User: What is the target, and where does the binder sit? These are the sequences.

Target: MCRRGAVRSVAGMRTATDFHELAGARYILLTTYRRDGTPVPTPLWHVVIDGVVYTSTGEGLGKVKRIRHNPDVTISACTVRGRPTGPTYAARARVLEGAESRWANRKKRNRYLLGPLVHAVERVVQRHRFVGIAIEPAG

Starting 88-residue minibinder: MREKLDEYRERLEAIDEDDEDAKDDVWAEIRAALEEYFDRLTADVSPEYQELGDEFFISVSENAGKMPVEELSALLDEFEEFVALARQ

Predicted structure:
């Protein structure tokens, strides 16, 4: 089976059976990787449903292309500035399509009640395409 | 911050359209500049307004690269008005 102790001692990275523990986090830090292995961390809004983390982002952004190329990512709870506040988990991400993508975007948006400032950003963003992303434990 | 955004726009326009890594690097710089900018603007407002500013920051940061720099500049103008009201 998986060697949980080895991951703990080297990188502080964990494996999990589900991401229920991230449901209370206000933000998550998603780290995707370039082809040369360079980590690219991005703090995001998210929602947890049935132990899976969902988020959404701009269709043409680099993180989407990186996930399509390399679905192995890491995820942790973080501050608004992207500083981790809990364990970092190994995960796999996939870019959602069609109705599942729209569902994930709606669930993320429904979690965050929007004030007038966020609503202003939403008016700009709605002119551009978006995709949902599902992030599951790596095991 | 407007002058910095103009400089970033020029840098983005000079980058080959296919060079996603170079564009990512510029947007990471923009995100860091936005962090410093928001931190300065909200340093002396109440915690409730700091929290609203944080929500605005992450929504802009999450969508950075999706919108033209001109649209980002207009959103920042709206944020500055919000902060000015918060100080009354």
């Amino acid at each position: 089976m998986c060697r949980r102790g080895a991951v703990r001692s080297v990188a502080g990275m964990r494996t999990a059976t589900d991401f229920h523990e991230l449901a209370g986090a206000r933000y998550i830090l998603l780290t995707t990787y370039r082809r040369d292995g360079t980590p690219v961390p991005t703090p995001l809004w998210h929602v947890v449903i049935d132990g899976v983390v969902y988020t959404s982002t701009g269709e043409g952004l680099g993180k989407v292309k990186r996930i399509r190329h390399n679905p192995d990512v890491t995820i942790s709870a973080c501050t608004v500035r992207g500083r981790p506040t809990g364990p970092t988990y190994a995960a796999r991400a996939r870019v959602l399509e069609g109705a599942e993508s729209r569902w994930a975007n709606r669930k993320k948006r429904n979690r965050y009640l929007l004030g007038p400032l966020v609503h202003a950003v939403e008016r700009v963003v709605q002119r551009h395409r978006f995709v949902g992303i599902a992030i599951e434990p790596a095991g | 911050m407007r002058e910095k955004l103009d400089e970033y726009r020029e840098r983005l326009e000079a980058i080959d359209e296919d060079d996603e890594d170079a564009k990512d690097d510029v947007w990471a710089e923009i995100r860091a500049a936005l962090e410093e900018y928001f931190d300065r603007l909200t340093a002396d407002v109440s915690p409730e307004y700091q929290e609203l500013g944080d929500e605005f920051f992450i929504s802009v940061s999450e969508n950075a690269g999706k919108m033209p720099v001109e649209e980002l500049s207009a959103l920042l103008d709206e944020f500055e008005e919000f902060v000015a009201l918060a100080r009354q």

Model: The target is a PPOX class F420-dependent oxidoreductase from Actinomycetes, possibly one domain of it. Its site includes strand residues around Tyr27 and Leu44, neighbouring Trp45, a greasy helical face from Leu117 to Val125, and basic residues such as Arg26, Arg34, Arg66 and Arg81. All structures and binding outcomes here are computed predictions, not measurements.

User: Each step alters the reference, the best design so far. Tell me whether E55D/K66V gains or loses predicted affinity.

Model: It gains greatly and becomes the reference. In the binder's third helix, the shorter Asp55 keeps the salt bridge to target Arg26. In the following loop, Val66 trades lysine's hydrogen bond to the target's Arg129 backbone for a backbone bond to His128 and a nonpolar contact with Leu61. Either substitution could be responsible.

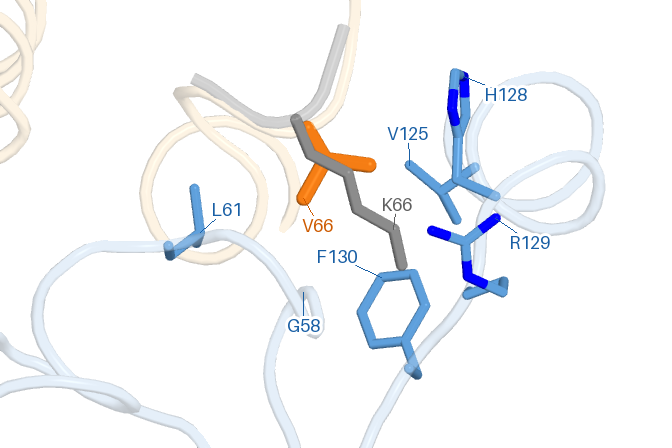
K66V near target Leu61 and His128, with the old side chain gray, the new one orange and target residues blue. Here and below, any dashes link polar atoms that lie close in one sampled model; only those that persist from model to model count as bonds in the text.

User: Is the predicted effect of D24Q positive, negative or null?

Model: Strongly negative. Asp24, in the binder's second helix, forms a salt bridge with target Arg66, which neutral glutamine cannot do. The variant cannot be placed reliably, suggesting that this charge pair helps anchor the binder.

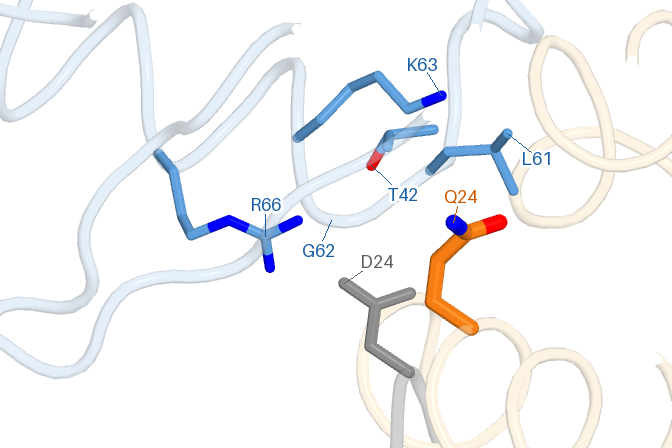
D24Q laid onto the earlier pose, near target Lys63 and Arg66.

User: Assuming F57L/E62Q/A64V/V66L were built, would it beat the reference?

Model: Probably not; they are predicted to be about even, so the reference stays. Binder Leu57 keeps target Val80 but loses Arg81. Gln62 swaps a salt bridge with target Lys108 for hydrogen bonds to Trp45 and Lys63. Binder Val64 only grazes target Leu61, while Leu66 adds Gly58 and Phe130. Gains and losses may cancel.

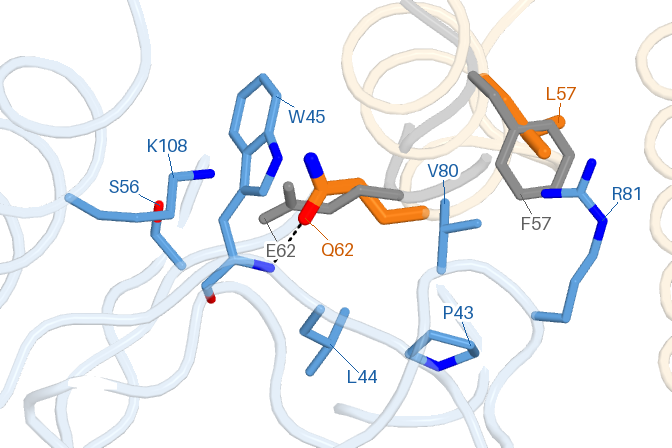
E62Q and F57L near target Trp45, Val80, Arg81 and Lys108.

User: Should E35L/L52E/I58V/E62Q go into affinity maturation?

Model: Yes; it is predicted to boost binding and becomes the reference. Binder Leu35 still touches target Arg81, without the salt bridge. Glu52 hydrogen-bonds to the target backbone at Leu117 and Val118, where leucine hardly made contact. Val58 keeps isoleucine's hydrophobic neighbours and adds target Leu44. Gln62, whose amide both donates and accepts hydrogen bonds, exchanges target Lys108 for a network involving Trp45, Thr55, Ser56, Thr57 and Lys63. No single substitution can be credited.

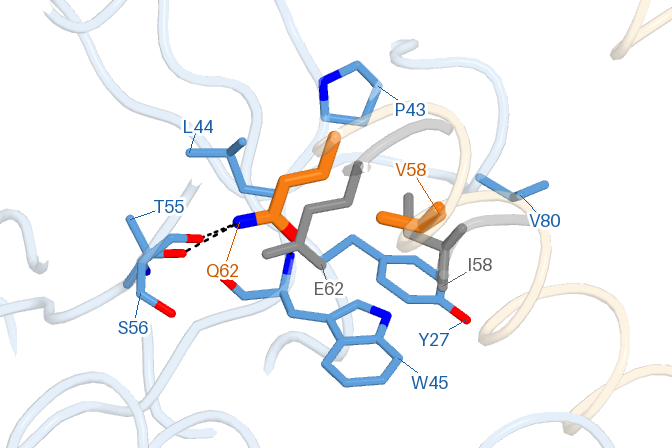
E62Q and I58V near target Tyr27, Leu44, Trp45, Thr55 and Ser56.

User: Does E52I/D55E gain or lose predicted affinity?

Model: It loses, so neither is kept. Binder Ile52 cannot make glutamate's hydrogen bonds and only brushes target Leu117. Glu55 still pairs with target Arg26 but loses aspartate's hydrogen bonds to Tyr27 and Trp45, perhaps because the longer chain fits less neatly.

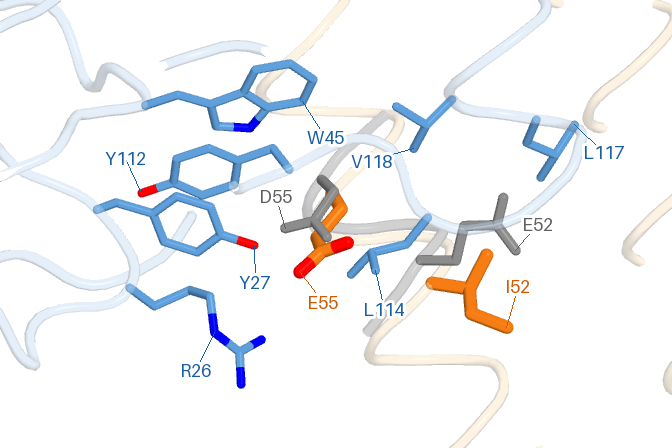
D55E and E52I near target Arg26, Tyr27, Trp45 and Leu117.

User: Is R31E/L75Y positive, negative or null in the predictions?

Model: Negative, so the reference stands. Binder Arg31 skims target Thr42, and Glu31 finds no lasting partner. Tyr75, in the binder's fourth helix, meets target Val121 and Val124 just as leucine does. Binder Val58 loses target Pro43 and binder Gln62 loses Thr55, but the contacts do not reveal which substitution is responsible.

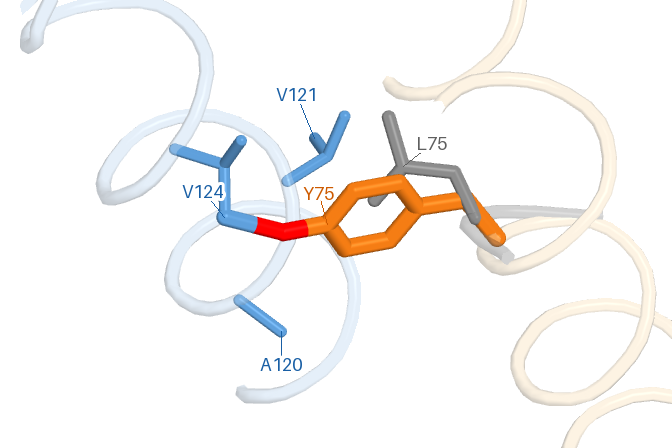
L75Y near target Ala120, Val121 and Val124.

User: If D55E/F56D were built, would it outdo the reference?

Model: Probably not; it is predicted to fall far short. Binder Phe56 lies against target Leu117 and Val121. Asp56 loses Val121 and, despite a hydrogen bond to the Val118 backbone, puts charge on a greasy surface, which is probably costly. Binder Glu55 retains target Arg26, but the pose shifts and binder Glu51 loses its bridge to that arginine.

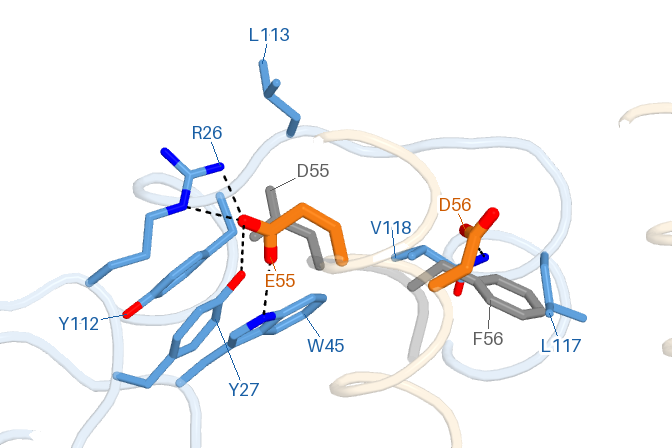
D55E and F56D near target Arg26, Tyr27, Leu117 and Val118.

User: Does D25W/D55Y/V58W/F82I belong in the maturation round?

Model: No; it is predicted to undermine binding severely. Binder Trp25 and Tyr55 forfeit salt bridges to target Arg34 and Arg26, with Tyr55 moving toward Glu122. Trp58 brings much more bulk to valine's neighbours, while Ile82 keeps target Leu117 and adds Pro116. The binder shifts and its Glu20 loses target Lys65. Lost charge pairs and crowding are both plausible causes.

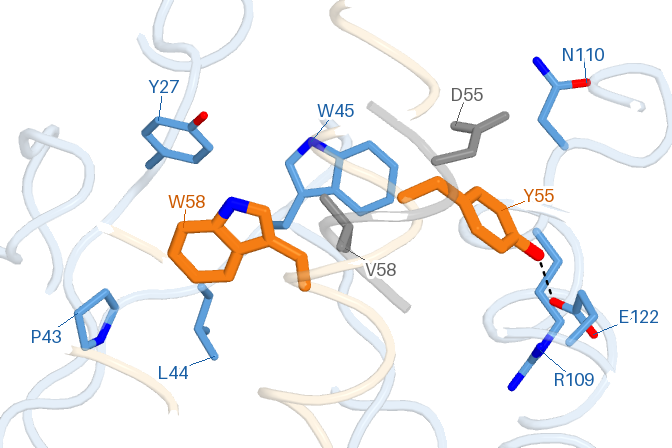
D55Y and V58W, with the old binder laid onto the new pose, near target Tyr27, Trp45 and Glu122.

User: Tell me whether Q62L/V66I is expected to gain or lose affinity.

Model: It is expected to lose heavily. Binder Leu62 still touches target Leu44, but glutamine's whole hydrogen-bond network disappears. Binder Ile66 adds target Val125 and Phe130. Since the similar Leu66 appears in a variant that comes out even, position 62 is the likelier cause.

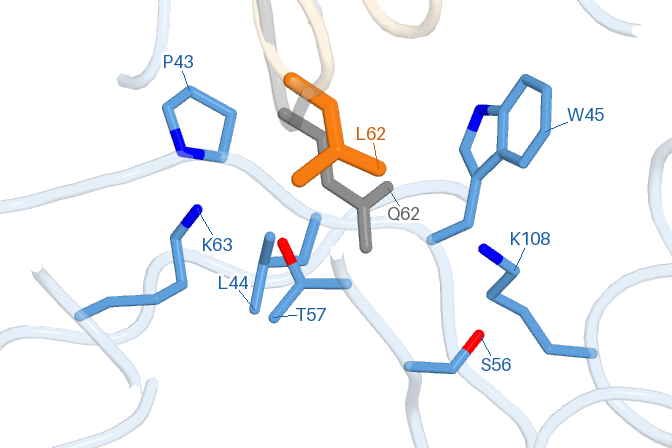
Q62L near target Leu44, Trp45, Ser56 and Thr57.

User: Is the computed effect of E52L/Q62F/E71F/E78L positive, negative or null?

Model: Negative, by a wide margin. Binder Leu52 makes no stable contact. Phe62 rests against target Tyr27, Pro43, Leu44 and Trp45 without hydrogen bonding. Phe71 keeps target Val124 but loses glutamate's polar links to Arg127 and His128, while Leu78 gains firmer contact with Leu117. The added nonpolar contact apparently cannot replace the polar interactions.

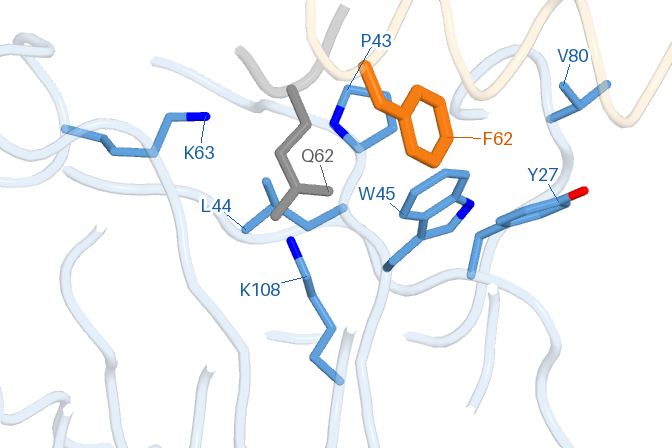
Q62F near target Tyr27, Pro43, Leu44 and Trp45.

User: Assuming E51K/E52L were built, would it bind better than the reference?

Model: Probably not; the prediction is roughly a tie, and neither is kept. Binder Lys51 replaces a salt bridge to target Arg26 with a like charge, and Leu52 trades its backbone-directed hydrogen bonds for contact with target Leu114. The contacts do not explain this tolerance, but neither glutamate seems essential.

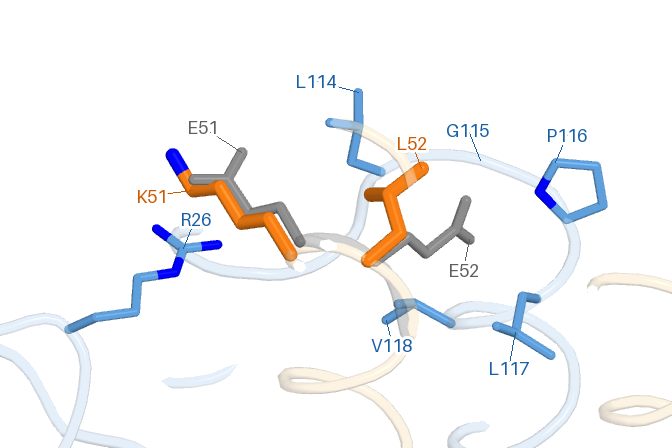
E52L and E51K near target Arg26, Leu114 and Leu117.

User: Should D25N/F56H go forward for maturation?

Model: No; modelled binding weakens. Binder Asn25 reduces the salt bridge with target Arg34 to a hydrogen bond. His56 still touches target Leu117 and Val121 but is more polar than phenylalanine. Either could contribute, and salt bridges from binder Glu51 and Glu71 also disappear.

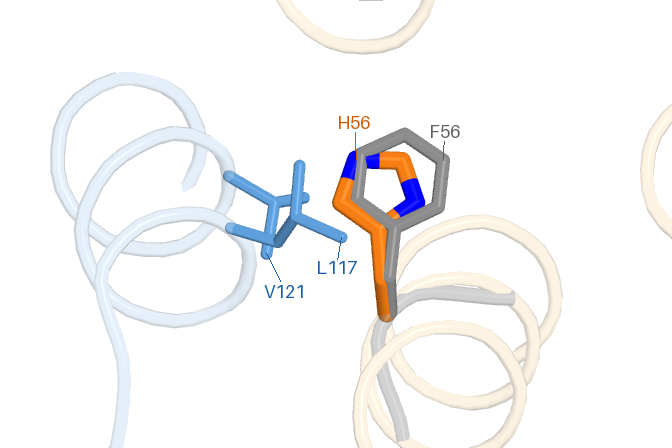
F56H near target Leu117 and Val121.

User: Does A32E gain or lose affinity in the predictions?

Model: Neither; predicted affinity is about unchanged, and the reference stays. Position 32, in the binder's second helix, has no persistent target contact as alanine or glutamate, so the charge probably has nothing to act on.

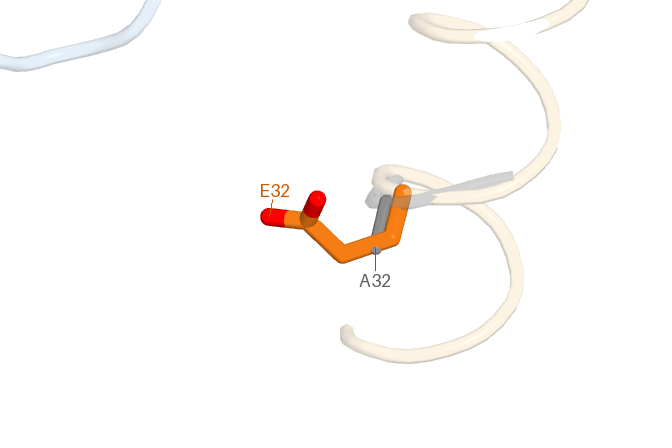
A32E, with no target residue close enough to draw.

User: Is L75V predicted to be positive, negative or null?

Model: About null, so Leu75 stays. Binder Val75 touches the same target residues, Val121 and Val124, suggesting that a smaller aliphatic side chain suffices.

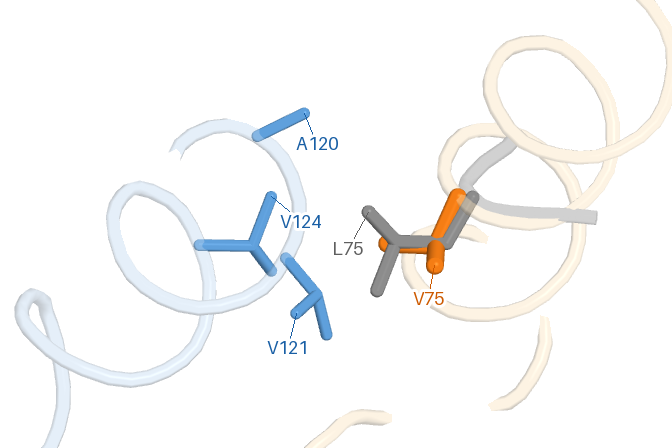
L75V near target Ala120, Val121 and Val124.

User: Were A64L built, would it beat the reference?

Model: Most likely, yes; it is predicted to bind better and becomes the reference. This binder loop position only grazes target Leu61 with either side chain, so direct contact does not explain the gain. Neighbouring Asn63 acquires a hydrogen bond to target Thr57, so leucine may act by settling the loop.

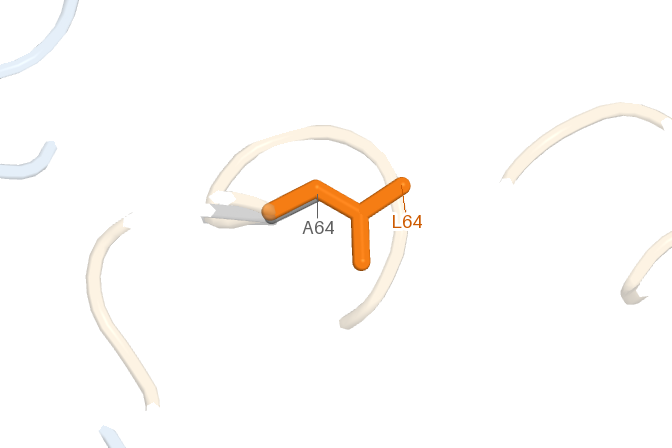
A64L, with no target residue close enough to draw.

User: With Leu64 in place, should A32E go into maturation?

Model: It is optional; predicted binding seems unaffected, and it is not kept. Neither Ala32 nor Glu32 on the binder engages the target consistently.

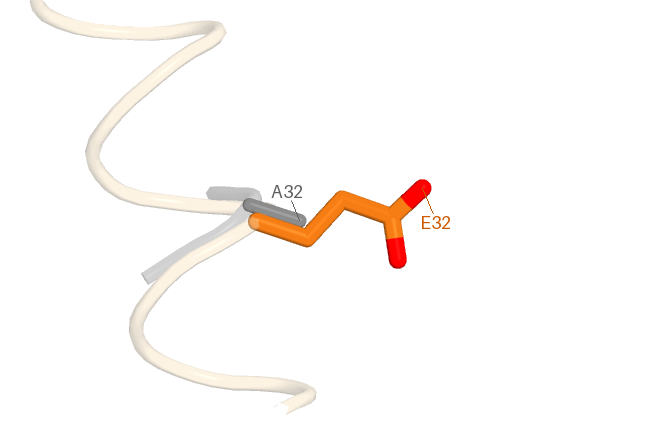
A32E on the Leu64 design, with no target residue close enough to draw.

User: Which design is best overall?

Model: The one carrying E35L/L52E/E55D/I58V/E62Q/A64L/K66V. It is predicted to bind far better than the start, with a confidently modelled interface.

Final sequence: MREKLDEYRERLEAIDEDDEDAKDDVWAEIRAALLEYFDRLTADVSPEYQEEGDDFFVSVSQNLGVMPVEELSALLDEFEEFVALARQ

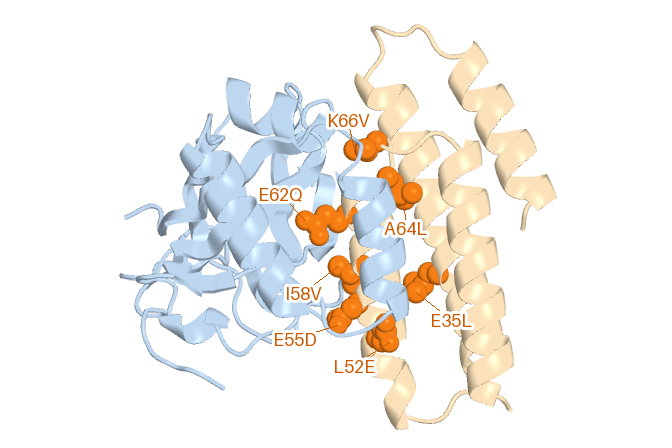
The final complex, with the target pale blue, the binder pale orange and side chains that differ from the start as orange spheres.

User: What does this target want from a binder?

Model: The predictions favor acidic residues facing its arginines. Binder Asp24 opposite target Arg66 has the clearest support, since changing it alone is so damaging. Asp25 opposite target Arg34 and the short Asp55 opposite Arg26 also look worth keeping, though their evidence comes from combined substitutions.

At the centre, they favor a compact hydrophobic residue at binder position 58, against target Tyr27, Pro43 and Trp45, and glutamine at 62 to hydrogen-bond with the target's strands. The greasy target helix suits binder Phe56 and an aliphatic residue at 75, with Glu71 reaching target Arg127. In the binder's loop, they favor Leu64 and a nonpolar residue such as Val66. Positions 32, 51 and 52 appear more forgiving.

They argue against neutralizing binder Asp24 and, less directly, against polar residues at 56, hydrophobic ones at 62, and bulky aromatics at 55 and 58.